Side-chain replacements in a nanobody against a DUF1488 protein

The target was a DUF1488 domain-containing protein from Pseudomonadota.

Target sequence: MVRRTHTPCAGGHDIPLSFPNGSRSYDPTRRRVRFWGYDSALEITFFVEVDALMPVDPQSEADPESAHAEAIALQAFDEGVARIREVAAAVHARRPAYSHHLTLSDF

Starting nanobody, numbered sequentially along the chain: QVQLVESGGGLVQAGDSLRLSCAASGRTSDVFLMGWFRQAPGKERERVASIITSSGSTDYADSVKGRFTISRDNAKRTLYLQMNTLKPEDTAVYYCAAWETIYPTYWGQGTQVTVSS

Computed backbone of the complex, before any changes:
């Protein structure tokens, strides 16, 4: 993580990674959700694994290519979007990159 | 945390109907998905049906499609499984499950359904 040059106070703020693009998409082949953040004008691509969003008994897995599997993945993403973005920002701050893959261990 | 309690199981004959209930308690506001699973002796647990709580969208395993109906009463915080045209192959312990994103899945204790021929 890059060391900051100032100490936050009651009125001070850092400008975090922003998420003005609220779009997200489900990839059934890799079972992950893609979304985007912005480091200033630089678009950063993020992928979060479905297993990070809802750990389930593998014996209960639904067909990952079904419309229902997509609806579940996107609903899980939407319900957790605030936390997912916090993790995404932390990962990017620690190790800046053009894309990141978020796994269960990142949460 | 969420607690789930199943009820309504029992012994029935093939062709009969049965309705299972799952009462949810605790902090249920963040539950986005609920479902029914079953496990027969010597077999792996399998998904029977699921429902997305916000949209009401449902899905069913092929083996129960057309015979079973999942539904939810938000006011009572209760999930139902209406099981029609029961077969001996439906004999299993039935479990209720609930999901919050990024948290462990919550499971009930199970209720036995036995279908005699």
């Amino acid at each position: 993580m890059v060391r900051r040059t100032h100490t936050p106070c009651a009125g001070g703020h850092d400008i975090p990674l922003s998420f003005p693009n609220g779009s997200r998409s489900y990839d059934p082949t890799r079972r992950r959700v893609r979304f985007w953040g912005y480091d200033s004008a630089l678009e950063i691509t993020f992928f979060v694994e479905v297993d990070a969003l809802m750990p389930v008994d593998p014996q209960s897995e639904a067909d990952p290519e079904s419309a229902h599997a997509e609806a579940i993945a996107l609903q899980a993403f939407d319900e957790g979007v605030a936390r997912i973005r916090e993790v995404a920002a932390a990962v990017h701050a620690r190790r800046p990159a053009y894309s990141h893959h978020l796994t269960l261990s990142d949460f | 945390q969420v607690q789930l309690v199943e009820s309504g199981g029992g012994l029935v004959q093939a062709g009969d109907s049965l309705r299972l209930s799952c009462a949810a308690s605790g902090r249920t506001s963040d539950v986005f998905l609920m479902g029914w699973f079953r496990q027969a002796p010597g077999k792996e647990r399998e998904r029977v049906a699921s429902i997305i709580t916000s949209s009401g969208s449902t899905d069913y395993a092929d083996s129960v499609k057309g015979r079973f109906t999942i539904s939810r009463d938000n006011a009572k915080r209760t999930l139902y499984l209406q099981m029609n045209t029961l077969k001996p192959e439906d004999t299993a312990v039935y479990y209720c499950a609930a999901w919050e994103t990024i948290y462990p899945t919550y499971w009930g204790q199970g209720t036995q359904v036995t279908v005699s021929s």

All structures and effects on binding described here came from computation, and none from experiment.

The first mutant put alanine in place of Thr105, a residue in the nanobody's CDR3 loop that hydrogen-bonded to the backbone of target Pro55. In the prediction, this seemed inconsequential for binding. Ala105 made no lasting contact, so the lost hydrogen bond had probably contributed little. The starting design remained the template, the best design so far and the basis for the next mutant.

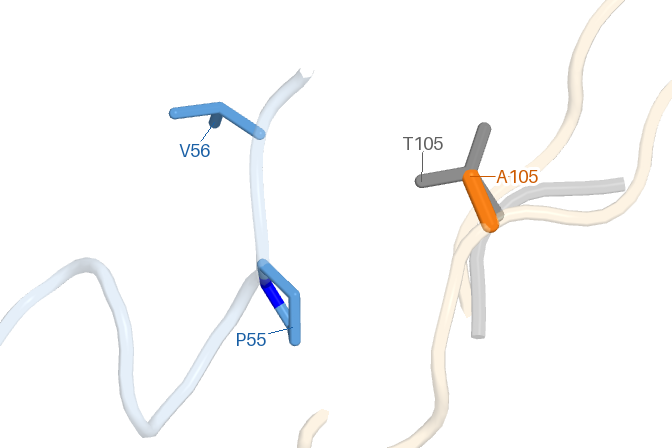
Alanine in place of Thr105 near target Pro55 and Val56, with the old side chain gray, the new one orange and target residues blue. Each close-up shows one of several predicted models, with close polar atoms joined by dashes; the text counts only contacts that most of the models share.

The second mutant combined leucine in place of Phe32 (CDR1), glycine in place of Ser54 (CDR2) and phenylalanine in place of Tyr103 (CDR3). Phe32 lay against target Met54, Gln75, Ala76 and Glu79, Ser54 hydrogen-bonded to Gln75, and Tyr103 grazed Pro55. Predicted binding was far weaker than the template's, and no reliable pose emerged. Losing the broad ring or the serine hydroxyl could have mattered, but the replacements could not be judged separately.

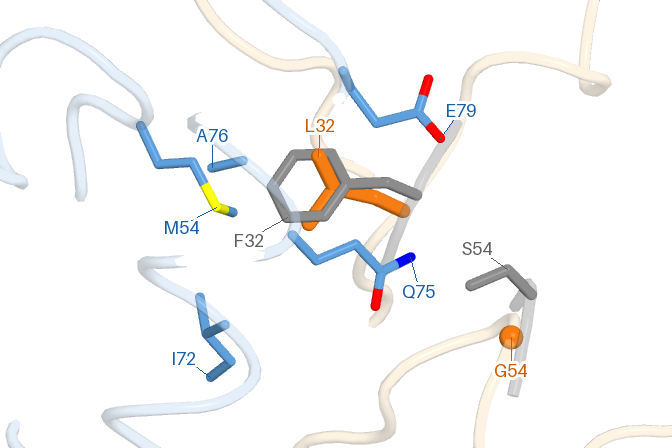
Leucine in place of Phe32 and glycine in place of Ser54, with target Met54, Ile72, Gln75, Ala76 and Glu79.

Next came tryptophan in place of Thr101 in CDR3. The threonine hydrogen-bonded to the backbone of target Leu53 and Ala76 and rested against Ala76 and Glu79. This mutant was expected to bind far less tightly than the template, and its position on the target was uncertain. A residue so close to the target's backbone probably had no room for a double ring.

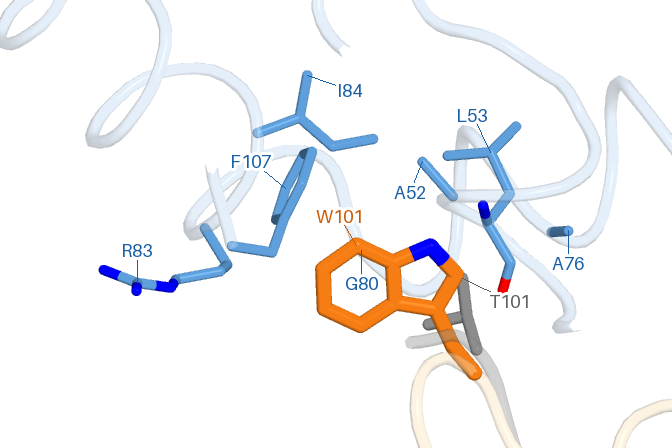
Tryptophan in place of Thr101, with target residues including Leu53, Ala76 and Gly80.

Another mutant carried tryptophan in place of Phe32, proline in place of Ile52 and phenylalanine in place of Tyr103. Phe32 bridged the target's Met54 loop and the helix bearing Ala76, while Ile52 in CDR2 covered His68, Ala71, Ile72 and Gln75 on that helix. Tyr103 only brushed Pro55. The combination seemed highly unfavorable to predicted binding and gave no dependable complex. Tryptophan may have crowded its site, or proline may have distorted CDR2.

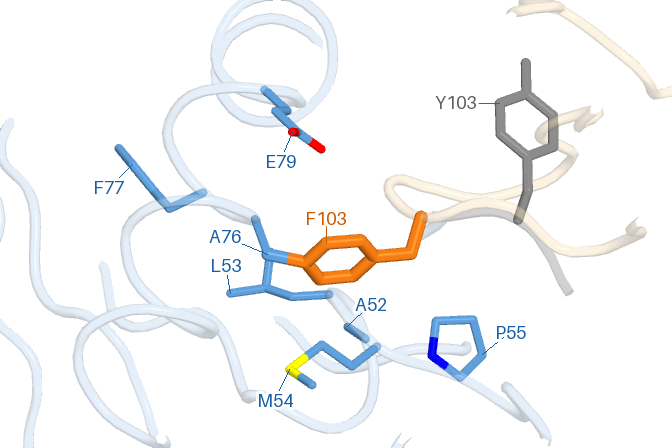
Phenylalanine in place of Tyr103, with target residues including Leu53, Met54 and Pro55.

The fifth mutant had asparagine in place of Ser50, histidine in place of Asp59 and tyrosine in place of Trp99. In CDR2, Ser50 hydrogen-bonded to target His68 and Asp59 lay against it. Trp99 in CDR3 lightly touched target Met54, Pro55 and Val56. Modelled binding was much weaker than the template's, with no well-defined pose. Enlarging both partners of His68 was a plausible cause, although the tyrosine could also have contributed.

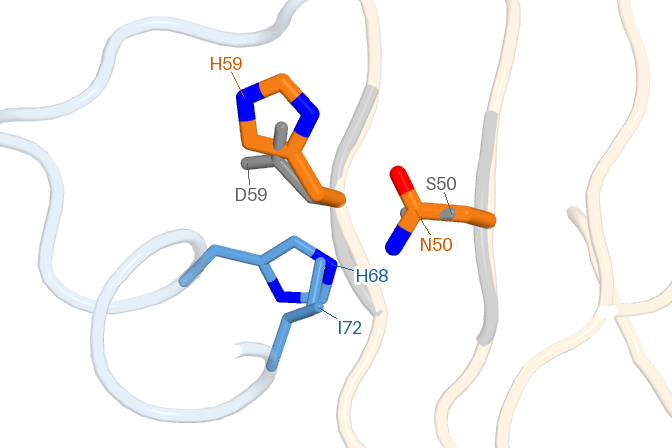
Histidine in place of Asp59 and asparagine in place of Ser50, overlaid on the template's pose, with target His68 and Ile72.

Leucine in place of Phe32 was then combined with asparagine in place of Thr58 and glutamate in place of Asp59. Phe32 supplied its aromatic contact around target Met54 and Ala76, while in CDR2 Thr58 skimmed target His68 and Asp59 pressed against it. The mutant was predicted to bind much less tightly than the template and could not be placed reliably. Glutamate preserved the negative charge, so lost ring surface or altered fit around His68 seemed likelier explanations than charge.

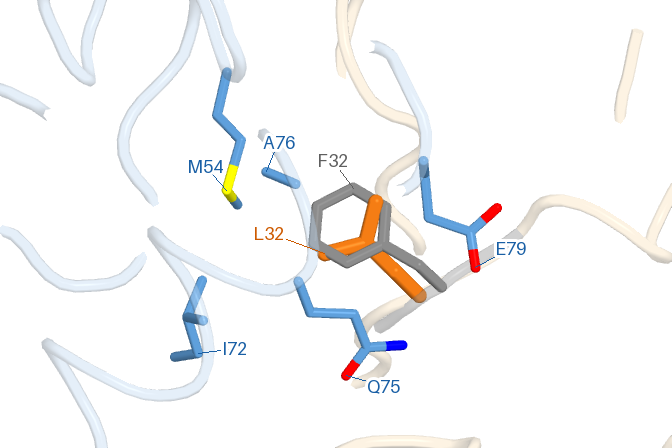
Leucine in place of Phe32, with target Met54, Ile72, Gln75, Ala76 and Glu79.

The seventh mutant put arginine in place of Ile102 in CDR3. The isoleucine made a backbone-to-backbone hydrogen bond with target Leu53 and nestled against Leu53, Arg83 and Phe107. Arginine seemed strongly unfavorable to predicted binding, and the complex was left undefined. A charged group probably suited this largely nonpolar site poorly, and target Arg83 may also have repelled it.

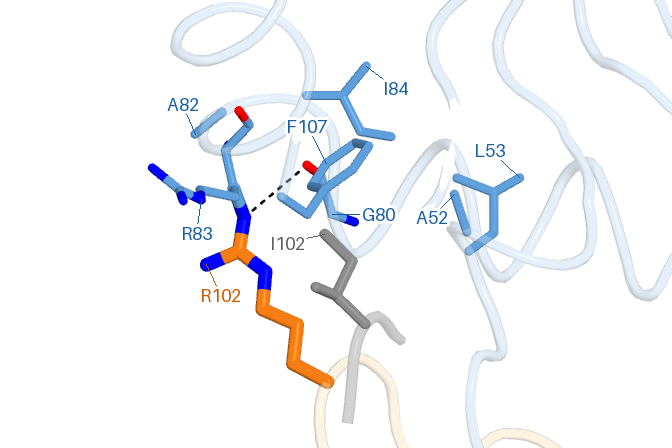
Arginine in place of Ile102, with target residues including Leu53, Arg83 and Phe107.

Arginine in place of Ile52 followed, at the CDR2 position that sat on target His68, Ala71, Ile72 and Gln75. Computed binding was far weaker than in the template, and no trustworthy pose was found. The compact isoleucine presumably fitted the helix face in a way that a long, charged side chain could not.

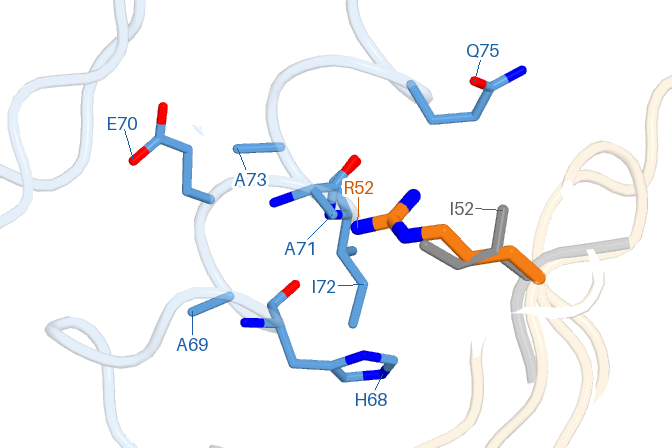
Arginine in place of Ile52, overlaid on the template's pose, with target residues including His68, Ala71, Ile72 and Gln75.

The ninth mutant had histidine in place of Asp30, a CDR1 residue with no persistent target contact. It was expected to bind more tightly than the template. His30 just reached target Glu79, a contact too light to explain much, but removing a negative charge near that glutamate may have eased repulsion. This mutant became the template.

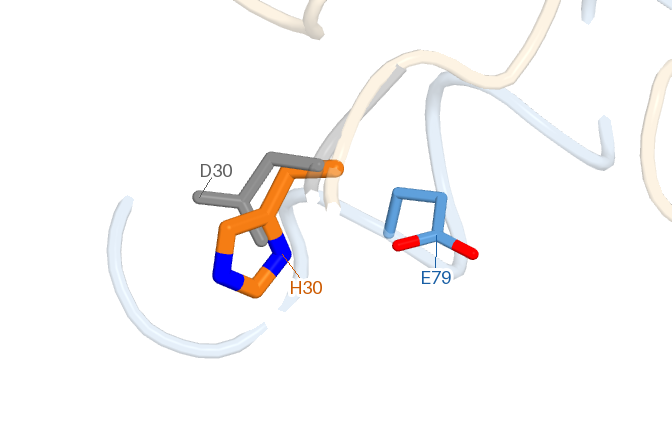
Histidine in place of Asp30, with target Glu79.

With His30 retained, the next mutant carried alanine in place of Phe32, threonine in place of Leu33 and threonine in place of Asp59. Phe32 met the target around Met54 and Ala76, its CDR1 neighbor Leu33 touched Ile72, and Asp59 adjoined His68. Together the replacements seemed very unfavorable to predicted binding, leaving the pose unresolved. Shrinking two adjacent hydrophobic residues probably removed useful surface, though the change at position 59 may have shared the blame.

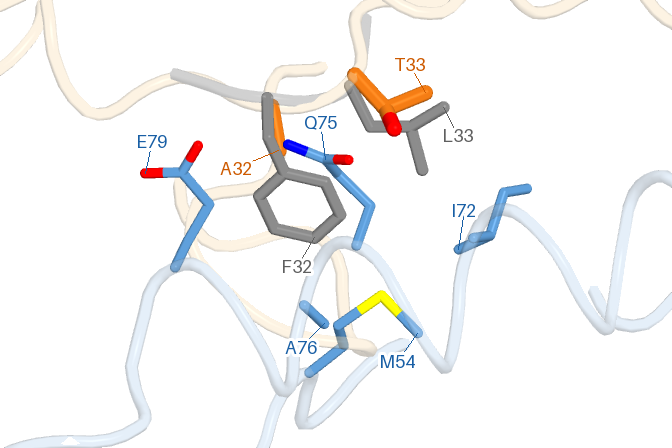
Alanine in place of Phe32 and threonine in place of Leu33, overlaid on the template's pose, with target Met54, Ile72, Gln75, Ala76 and Glu79.

Arginine in place of Phe32 was tried alone, changing the ring that contacted target Met54, Gln75, Ala76 and Glu79. Predicted binding was much weaker than the template's, and no convincing complex formed. Although arginine might have paired with Glu79, the site apparently needed a nonpolar ring more. The earlier mutants with leucine, tryptophan or alanine here were consistent with a close fit for phenylalanine, but each had carried other replacements.

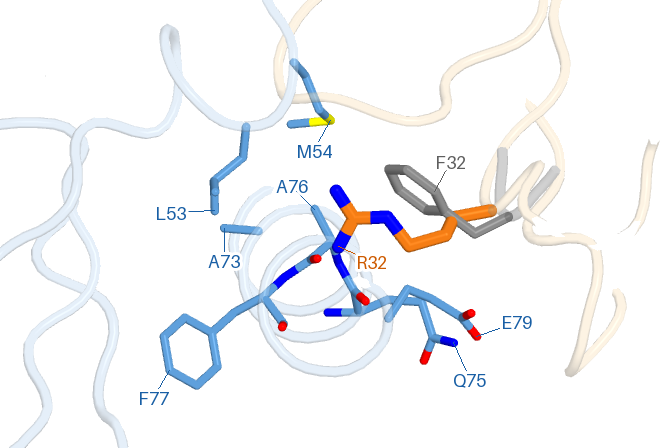
Arginine in place of Phe32, overlaid on the template's pose, with target residues including Met54, Gln75, Ala76 and Glu79.

The twelfth mutant combined asparagine in place of Ser54, serine in place of Thr58 and alanine in place of Thr105. In the current template all three made only glancing contacts: Ser54 with target Gln75, Thr58 with His68, and Thr105 with Pro55 and Val56. The mutant was predicted to bind more tightly than the template. Asn54 hydrogen-bonded to Gln75, while Ser58 still skimmed His68 and Ala105 brushed Val56. The amide's longer reach may have helped, and Ala105 alone had earlier been neutral, but the gain could not be assigned to one replacement. All three entered the template.

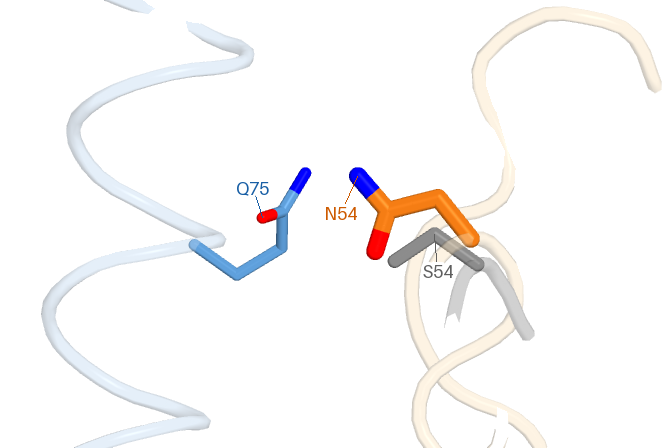
Asparagine in place of Ser54, with target Gln75.

Next was lysine in place of Trp99, whose ring now rested on target Met54, Val56 and Ser60. The replacement seemed unfavorable to predicted binding. Lys99 touched target Pro58 instead of those residues, suggesting that a slim, charged chain could not cover the surface as the broad ring had.

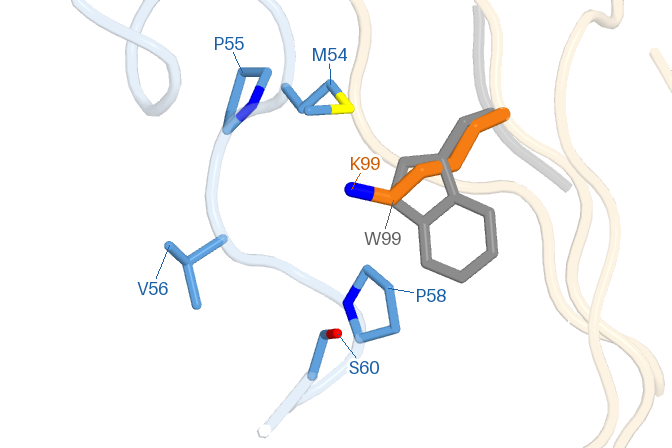
Lysine in place of Trp99, with target Met54, Pro55, Val56, Pro58 and Ser60.

The following mutant had glutamate in place of Ile102, which in this template contacted target Arg83 and Phe107 and kept its backbone hydrogen bond to Leu53. Modelled binding was far weaker than the template's. Glu102 retained that bond and the Arg83 contact but lost Phe107. Elsewhere, Asn54 lost its hydrogen bond to target Gln75, Trp99 left Val56, and Thr101 left Leu53. Since both charges had now fared badly at position 102, the site probably required nonpolar surface, despite the nearby arginine.

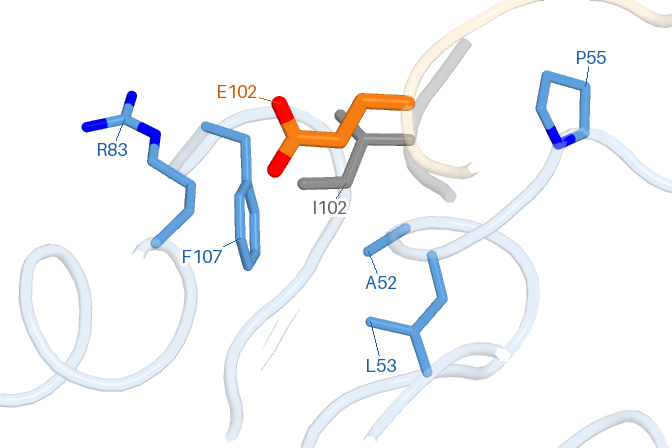
Glutamate in place of Ile102, with target Ala52, Leu53, Pro55, Arg83 and Phe107.

Valine in place of Thr101 exchanged a hydroxyl for a methyl group. Here the threonine touched target Leu53, Ala76 and Gly80 and hydrogen-bonded to the backbone of Ala76. The mutant was expected to bind less tightly than the template. Val101 sat against Leu53, Ala76 and Glu79 but made no hydrogen bond. Taken with the larger loss for tryptophan, this suggested that both small size and the hydroxyl mattered.

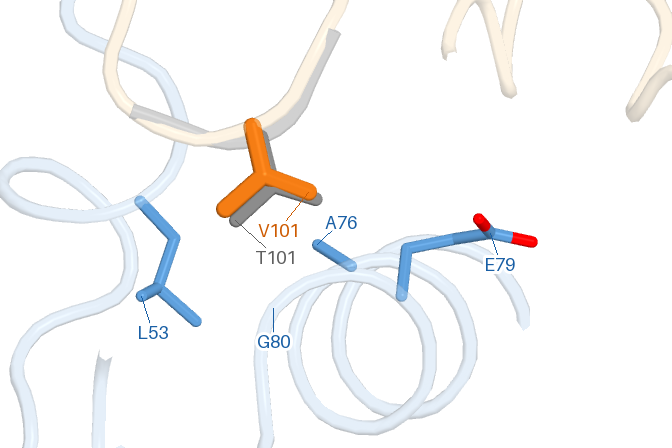
Valine in place of Thr101, with target Leu53, Ala76, Glu79 and Gly80.

The sixteenth mutant put phenylalanine in place of Ile102, the residue lying against target Arg83 and Phe107 with its backbone bonded to Leu53. It seemed highly favorable to predicted binding. Phe102 kept those interactions and added close contacts with target Leu53, Gly80 and Ile84. The larger, uncharged ring probably filled a hydrophobic pocket that isoleucine had only partly occupied, and it was carried forward.

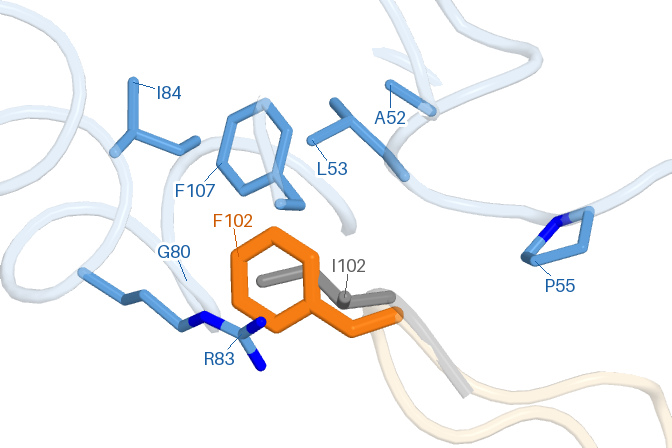
Phenylalanine in place of Ile102, with target residues including Leu53, Gly80, Arg83, Ile84 and Phe107.

That mutant was the best design overall, with a confidently modelled interface and far stronger predicted binding than the starting nanobody. It carried His30, Asn54, Ser58, Phe102 and Ala105.

Final sequence: QVQLVESGGGLVQAGDSLRLSCAASGRTSHVFLMGWFRQAPGKERERVASIITNSGSSDYADSVKGRFTISRDNAKRTLYLQMNTLKPEDTAVYYCAAWETFYPAYWGQGTQVTVSS

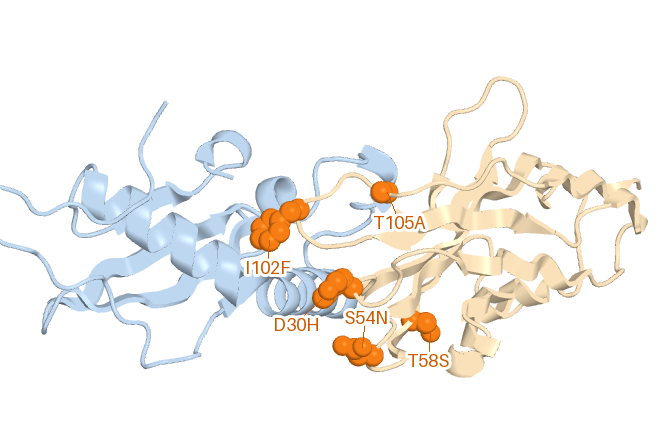
The final complex, with the target pale blue, the nanobody pale orange and the side chains that differ from the start as orange spheres.

The predictions favored a binder that covered the target's helix from His68 to Ile84 together with the stretch around Leu53 and Met54. In CDR3, they favored an aromatic ring at position 102 for the pocket formed by target Leu53, Gly80, Arg83, Ile84 and Phe107. Beside it, position 101 did best with a small threonine bonded to the backbone of target Ala76, and position 99 with tryptophan against Met54. Nonpolar Phe32 and Ile52 carried the contact along the helix. Leu33 on target Ile72, and Ser50 and Asp59 at target His68, also appeared worth keeping, although they were changed only in combinations.

At the edges, the predictions preferred histidine to aspartate at position 30 and tolerated alanine at 105. Asn54 and Ser58 were favored only as part of a group, and the Asn54 hydrogen bond was not among the final model's main contacts. The choices to avoid, according to the predictions, were arginine at 32 or 52, lysine at 99, bulk or loss of the hydroxyl at 101, and either charge at 102, even where an oppositely charged target residue lay close by.